The chemical problem at this site was how to cover a surface of mixed character. On the target, a bacterial DUF1398 domain-containing protein, nonpolar side chains lay among charged groups, amides and exposed loop backbone. Burying nonpolar surface is generally favorable, but polar groups stripped of water need new partners. All structures and binding outcomes here were estimated by computation, and none was measured.

Target sequence: MESKIVADAARATLDGSIPFSEVVRRLLETGVEYYHVDYVALQKTYYSASGEVIKTPIHYDDLPSVASEFNLEKLRAAIFDSQQNGQHYRDFTKRAMNAGVQGYIAFLRGKRVTYWGRGGDQHIEWFPGAKPQNA

Starting minibinder: SREMTPAERREIERLLRRARRLLDRAERRIERLARRGPSPEIERAAREVRRLKNKLGWLFLDLLDPVDVDKLLRDAREHFRFARDFERQVAAMP

This is the structural model for those sequences.
């Protein structure tokens, strides 16, 4: 897992310069198995299968507080716009926090993202084409 | 859960590579038009090319480890048609 590749992918996400599918491709190629986005700590943490860890900051300003109530409808609308309407990651971040998302884990090998609220509510969003028929 | 045949893999790869070329061409034209001045139409086209490129990326990733071969075939064919139609629309922008 190369720190420069991880840091570059993290910055490109924050800059809105590449789509999430390209972020996933780059991170998989350098050996990232999953990563955590913590909107309260403003930090991303990347993990390899061999136990390597890389931390990168989320250096956005002017973010809202994470809403106390988890609003699945607002979260799904924000996800839809990122997938279908080219939404910049800064806008997704604000909308996710307003929907009560305190953080999420992108499971690259597991082909899904799990979002959490402040009370432990969660939502699983499968990568396009990855959802098992019985899940 | 069935295995992808070599012929199916070749077809999907060809469709996705052609979609990529079409979307890259459309993106370059949108960038040229944007340099002449922003407009709501150009901004909508810029969002659409980002959306189509993101979906293309997911299809390439799915091809590496396919979950549902029949769905991937349908999606690749559909995406090629969308990319082709979009490139034609962008090419016609004055």
């Amino acid at each position: 897992m190369e720190s420069k590749i991880v840091a570059d992918a993290a910055r490109a996400t924050l800059d809105g310069s590449i789509p999430f599918s390209e972020v996933v491709r780059r991170l998989l190629e350098t050996g990232v198995e999953y990563y955590h986005v913590d909107y309260v700590a403003l930090q991303k943490t990347y993990y390899s299968a061999s136990g390597e860890v890389i931390k990168t900051p989320i250096h956005y300003d002017d973010l809202p507080s994470v809403a106390s109530e988890f609003n699945l409808e607002k979260l799904r609308a924000a996800i839809f716009d990122s997938q279908q309407n080219g939404q910049h990651y800064r806008d997704f971040t604000k909308r996710a926090m307003n929907a009560g998302v305190q953080g999420y884990i992108a499971f690259l090998r597991g082909k899904r993202v799990t979002y959490w609220g402040r009370g432990g509510d969660q939502h699983i969003e499968w990568f396009p084409g990855a959802k098992p028929q019985n899940a | 859960s069935r295995e992808m045949t070599p012929a199916e893999r070749r077809e999907i790869e060809r469709l996705l590579r052609r979609a990529r070329r079409l979307l890259d061409r459309a993106e370059r034209r949108i960038e040229r038009l944007a340099r002449r001045g922003p407009s709501p139409e150009i901004e909508r086209a810029a969002r659409e090319v980002r959306r189509l490129k993101n979906k293309l990326g997911w299809l390439f990733l799915d091809l590496l480890d396919p979950v549902d071969v029949d769905k991937l075939l349908r999606d690749a064919r559909e995406h090629f048609r969308f990319a082709r139609d979009f490139e034609r629309q962008v090419a016609a922008m004055p």

The binder's second helix supplied most of the modelled interface. Its W58 lay against target F20, S21, V24, F127 and P128, with L61 nearby on S21, V24 and R25. Binder R51 and N54 hydrogen-bonded to target Q84 and S21, respectively. In the following loop, D65 formed a salt bridge with target K111, and V67 met target A130.

Every mutation was made in the binder, on the best design so far, called the baseline.

## Mutant 1: positions 50 and 51

The mutations were R to Y at position 50 and R to K at position 51. R50 had grazed target G86, while R51 had hydrogen-bonded to Q84. Following these changes, the target was predicted to be bound about as well as by the baseline, which was retained. Y50 rested on target P19 and G86, but K51 met Q84 without the hydrogen bond, and binder V67 left A130. Gains and losses may have cancelled.

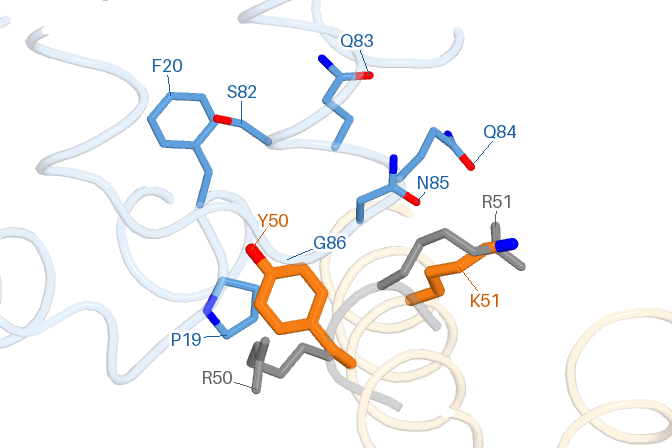
R to Y at position 50 and R to K at position 51 near target P19, Q84 and G86, with old side chains gray, new ones orange and target residues blue. The close-ups each come from a single predicted structure, whose polar contacts are dashed; the text counts only contacts that most of the models share.

## Mutant 2: position 62

D to W at position 62 replaced an acid at the end of the second helix that had only brushed target G129. Predicted affinity went up, and this mutant became the baseline. W62 lay against target K111, F127, G129 and A130 and hydrogen-bonded to the backbone of P128. The indole probably suited this patch because it combined a broad nonpolar face with a hydrogen-bond donor.

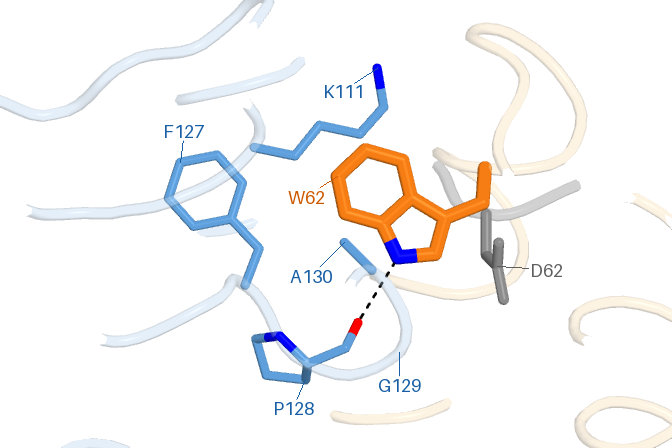
D to W at position 62, with target K111 and F127 through A130.

## Mutant 3: positions 47, 58, 65 and 71

This mutant combined R to H at position 47, W to M at 58, D to W at 65 and K to N at 71. R47 had skimmed target Q84 and N85, W58 had covered the patch around F20, D65 had paired with K111, and K71 had touched G129. With these in place, the target was predicted to be engaged far worse than by the baseline. M58 no longer reached target F20 or V24, and W65 traded the salt bridge for contact with L28 and E29. Either loss could have mattered.

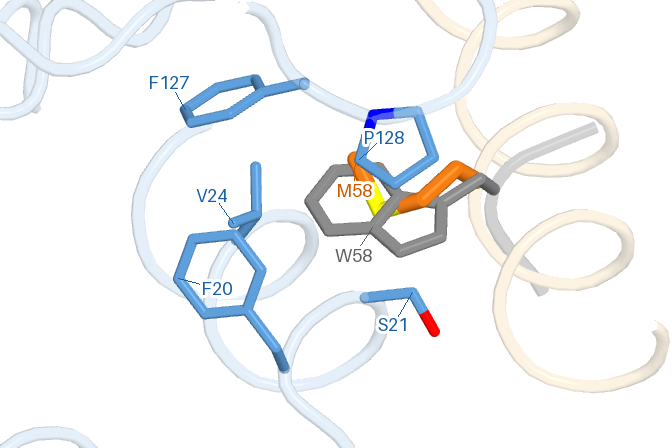
W to M at position 58, with target F20, S21, V24, F127 and P128.

## Mutant 4: positions 47, 51, 55 and 61

Here R became Q at positions 47 and 51, K became H at 55, and L became I at 61. R47 and K55 had been marginal, R51 had leaned on target Q84, and L61 on V24 and R25. The mutant's computed binding fell far short of the baseline's. Q47 gained a hydrogen bond to target N85, but Q51 and H55 made little contact, and I61 exchanged R25 for S21. No single cause could be assigned.

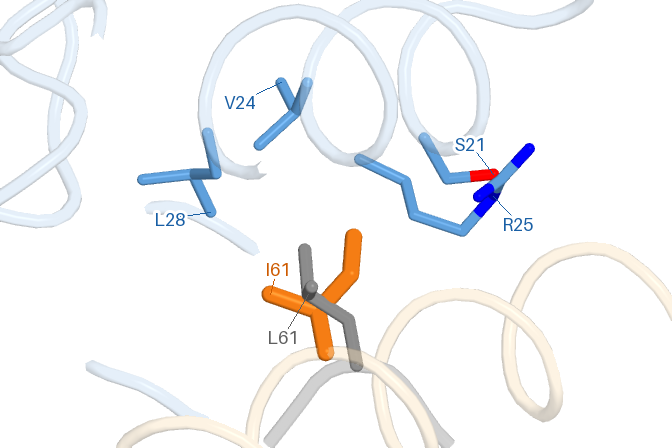
L to I at position 61, with target S21, V24, R25 and L28.

## Mutant 5: position 61

L to T at position 61 altered a side chain resting on target V24 and R25. After this mutation, the target was expected to be bound less well than by the baseline. T61 kept those neighbors and hydrogen-bonded to the backbone of S21, but binder R51, W62 and V67 each lost some contact. A hydroxyl may have been a poor substitute for nonpolar surface beside target V24.

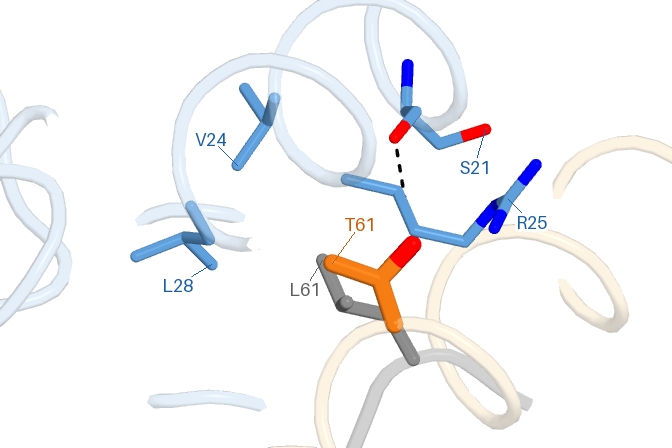
L to T at position 61, with target S21, V24, R25 and L28.

## Mutant 6: position 51

R to K at position 51 was now made alone, where the arginine had lain against target Q84. Predicted affinity stayed about the same, and the baseline stood. K51 made the same contact, suggesting that the guanidinium group was dispensable here.

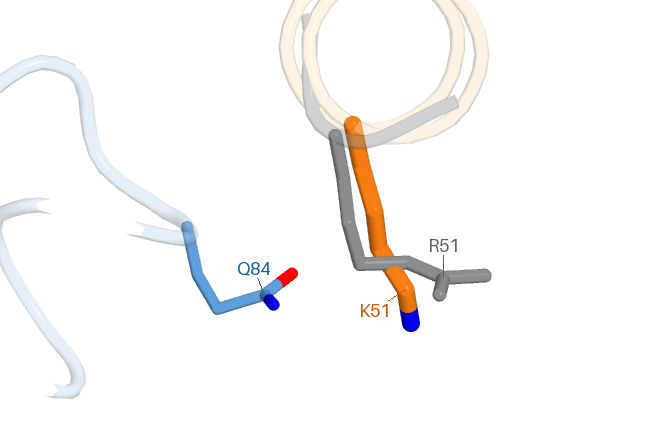
R to K at position 51, with target Q84.

## Mutant 7: position 51

R to A at position 51 removed most of the side chain beside target Q84. With alanine in place, modelled engagement roughly matched that of the baseline, which was kept. A51 still touched Q84, while binder R50 now met G86 and hydrogen-bonded to the backbone of N85. Either the long side chain had contributed little or its neighbor compensated.

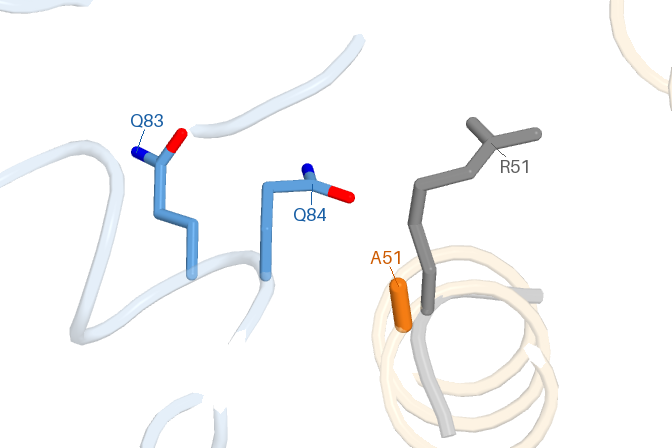
R to A at position 51, with target Q83 and Q84.

## Mutant 8: positions 49 and 61

The mutations were V to L at position 49, which had no stable target contact, and L to V at position 61, which had met V24 and R25. The mutant's predicted binding outperformed the baseline's, and both mutations were carried forward. V61 added contact with target S21, while L49 stayed out of the interface. A compact nonpolar group may have fitted the target helix more closely, though L49 could have helped indirectly.

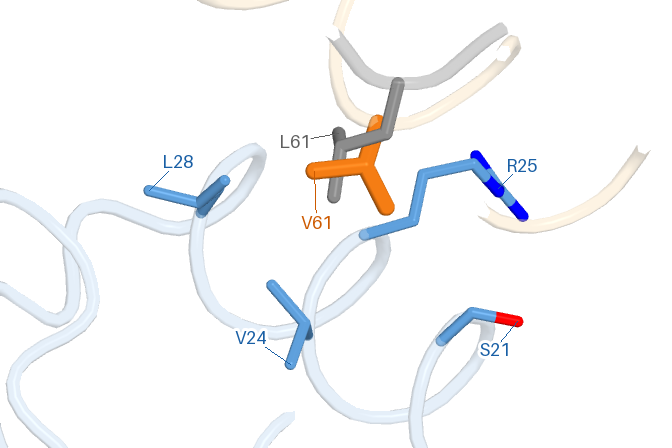
L to V at position 61, with target S21, V24, R25 and L28.

## Mutant 9: position 67

V to K at position 67 changed a loop residue that had nestled against target K111 and A130. Following this mutation, the target was predicted to be bound far worse than by the baseline. K67 scarcely reached K111, binder D65 lost its salt bridge, and W62 lost its hydrogen bond. In this background, a positive charge near target K111 may have unsettled the neighboring contacts.

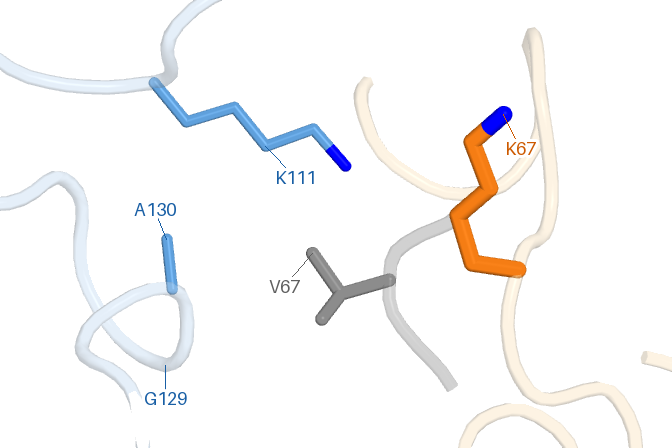
V to K at position 67, with target K111, G129 and A130.

## Mutant 10: positions 50, 57, 61 and 67

This mutant carried R to E at position 50, G to F at 57, V to T at 61 and V to F at 67. R50 and G57 had grazed target Q84 and S21, respectively; V61 had sat on the target helix, and V67 on K111 and A130. Predicted affinity dropped sharply. No reliable bound arrangement emerged, so contacts could not explain the result. Crowding by F57, where glycine had left room, was one possibility.

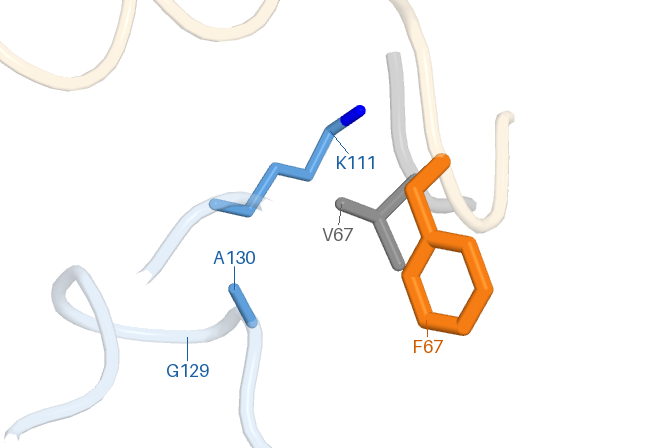
V to F at position 67, overlaid on the earlier design's pose, with target K111, G129 and A130.

## Mutant 11: positions 61 and 62

V to F at position 61 accompanied W to D at position 62. V61 had touched target S21, V24 and R25, and W62 had covered K111, F127 and A130. With both in place, computed engagement was far weaker than the baseline's. F61 reached target L28, K111 and F127, but D62 hardly met the target at all. Losing the indole was a likely cause, consistent with mutant 2.

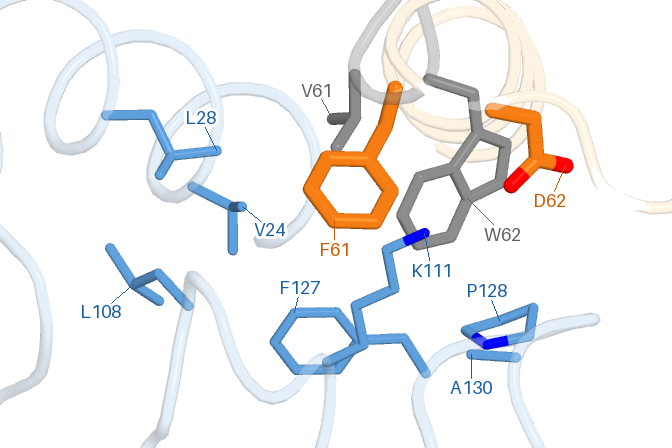
V to F at position 61 and W to D at position 62, with target V24, L28, K111, F127 and P128.

## Mutant 12: positions 64 and 67

The mutations were L to M at position 64, previously against target R25, and V to K at position 67, previously against K111 and A130. The mutant's modelled binding underperformed the baseline's. M64 shifted to target L28 and E29, while K67 sat near the like charge of K111. Repulsion may have contributed; the loss was milder than with K67 alone.

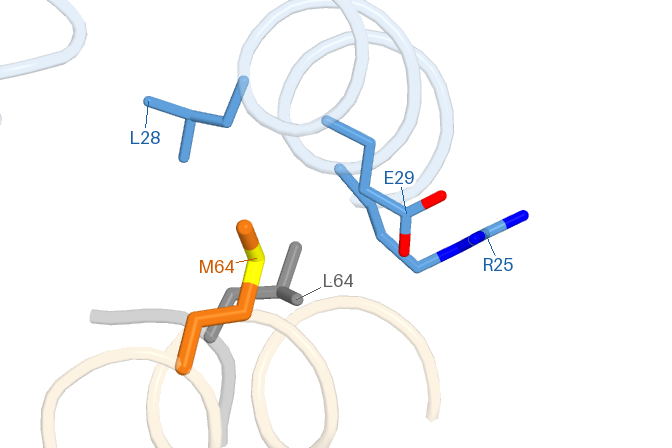
L to M at position 64, with target R25, L28 and E29.

## Mutant 13: positions 61, 62, 64 and 65

The changes were V to A at position 61, W to Y at 62, L to M at 64 and D to E at 65. V61 and L64 had lined the target helix around R25, W62 had covered the loop around F127, and D65 had paired with K111. Afterward, the target was expected to be bound worse than by the baseline. A61 lost target S21 and V24, and Y62 kept the backbone hydrogen bond but lost A130. M64 extended to L28 and E29, and E65 moved its salt bridge to R109. Thinner coverage at 61 and 62 may have outweighed the additions.

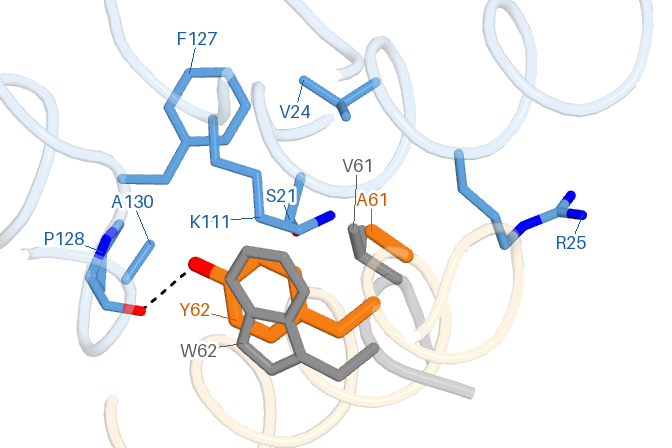
W to Y at position 62 and V to A at position 61, with target S21, V24, R25, K111, F127 and A130.

## Mutant 14: positions 54, 61, 64 and 65

This mutant had N to Q at position 54, V to M at 61, L to K at 64 and D to N at 65. N54 had brushed target Q83 and Q84, V61 and L64 had both met R25, and D65 had paired with K111. Predicted affinity fell steeply. Q54 remained peripheral, M61 lost target S21, K64 only skimmed E29, and N65 held K111 through a backbone hydrogen bond alone. Lost packing and charge pairing were both plausible causes.

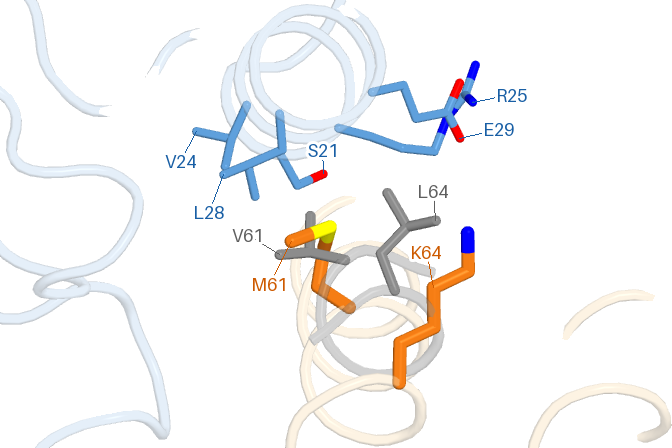
V to M at position 61 and L to K at position 64, with target S21, V24, R25 and E29.

## Mutant 15: positions 31, 50, 60 and 67

The mutations were E to A at position 31, R to F at 50, F to M at 60 and V to K at 67. E31 had made no lasting target contact, R50 and F60 had grazed Q84 and R25, respectively, and V67 had met K111 and A130. With these in place, the target was predicted to be engaged better, and this mutant became the baseline with all four mutations.

F50 spread over target P19, Q84 and G86, and M60 settled against R25. Binder R20 gained a salt bridge to E22, and R51 a hydrogen bond to the backbone of Q84. These gains may have offset reduced contact at K67 and W62. No mutation could take sole credit, especially since an aromatic residue at 50 had brought no net gain in mutant 1.

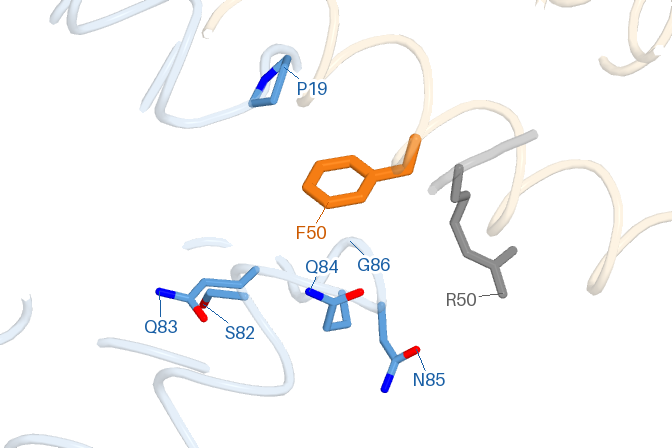
R to F at position 50, with target P19, Q84, N85 and G86.

## Mutant 16: position 64

L to F at position 64 enlarged a side chain now resting on target L28 and E29. The mutant's computed binding trailed the baseline's. F64 kept both neighbors, and binder D65 even regained its salt bridge with K111, so the contacts did not explain the decline.

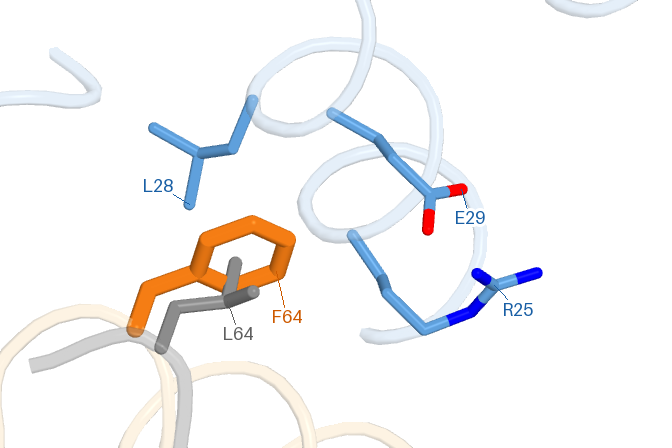
L to F at position 64, with target R25, L28 and E29.

## Mutant 17: position 20

R to D at position 20 reversed a charge in the binder's first helix, where R20 had paired with target E22 while lying near R25. Following the reversal, the target was predicted to be bound about as well, and the baseline was retained. D20 made no persistent contact, and binder W62 shifted from K111 and F127 to P128. Attraction to E22 and repulsion from R25 had perhaps nearly cancelled.

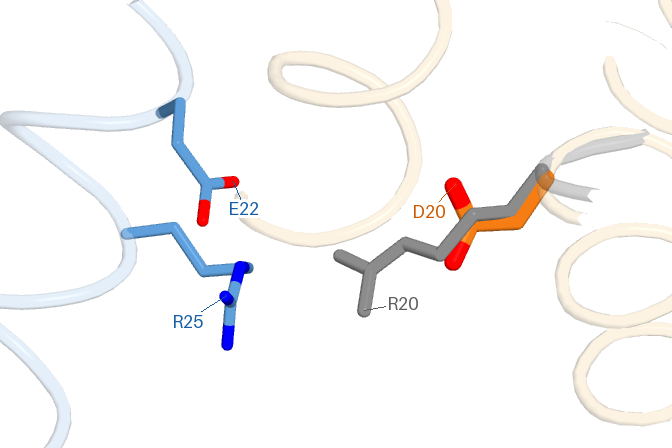
R to D at position 20, with target E22 and R25.

## Mutant 18: position 51

R to H at position 51 replaced a residue now hydrogen-bonded to target N85 and the backbone of Q84. Predicted affinity went down. H51 kept the Q84 bond but lost N85, and binder F50, N54 and W62 also gave up contacts. Since lysine and alanine had been tolerated earlier, the ring may have fitted poorly, or arginine may have mattered more beside F50.

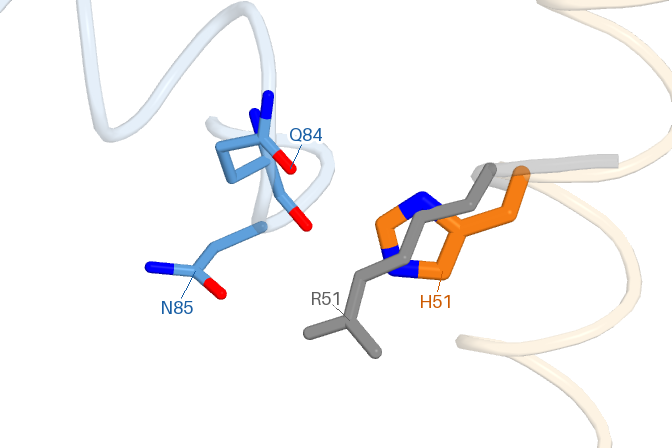
R to H at position 51, with target Q84 and N85.

## The resulting design

The best design overall was mutant 15, with a confidently modelled interface and far better predicted binding than the start. It carried A31, L49, F50, M60, V61, W62 and K67.

Final sequence: SREMTPAERREIERLLRRARRLLDRAERRIARLARRGPSPEIERAARELFRLKNKLGWLMVWLLDPKDVDKLLRDAREHFRFARDFERQVAAMP

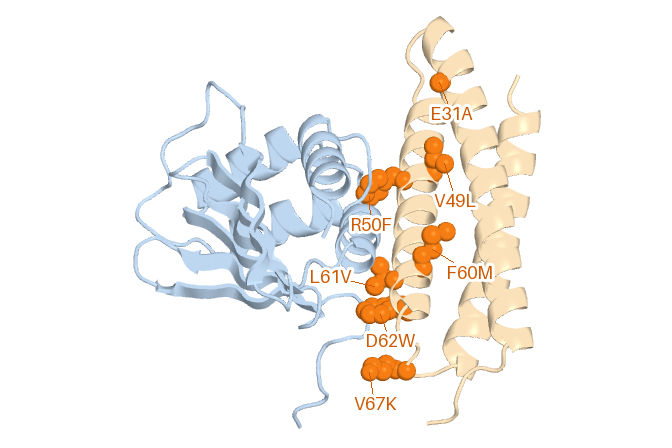
The whole final complex, with the target pale blue, the binder pale orange and side chains that differ from the start as orange spheres.

## What the predictions favored

The predictions favored large aromatic residues at the center of the interface. Binder W62, beside target K111 and F127, gave the only improvement isolated to one mutation. W58 covered target F20, S21, V24, F127 and P128, though it was never changed alone. Along the target helix, the preferred combination was a compact nonpolar V61 on V24 and R25, M60 on R25, and L64 on L28 and E29. At the other end, F50 covered target P19, Q84 and G86, with N54 and R51 supplying hydrogen bonds to S21 and the Q84–N85 region.

The predictions argued against aspartate at 62, threonine at 61, phenylalanine at 64 and histidine at 51. Replacements for D65 appeared only in weaker combinations, leaving its role uncertain, and the charge at 20 mattered little. Lysine at 67, near target K111, was best avoided as a lone change: it was strongly unfavorable by itself and was carried forward only alongside mutations that may have compensated for it.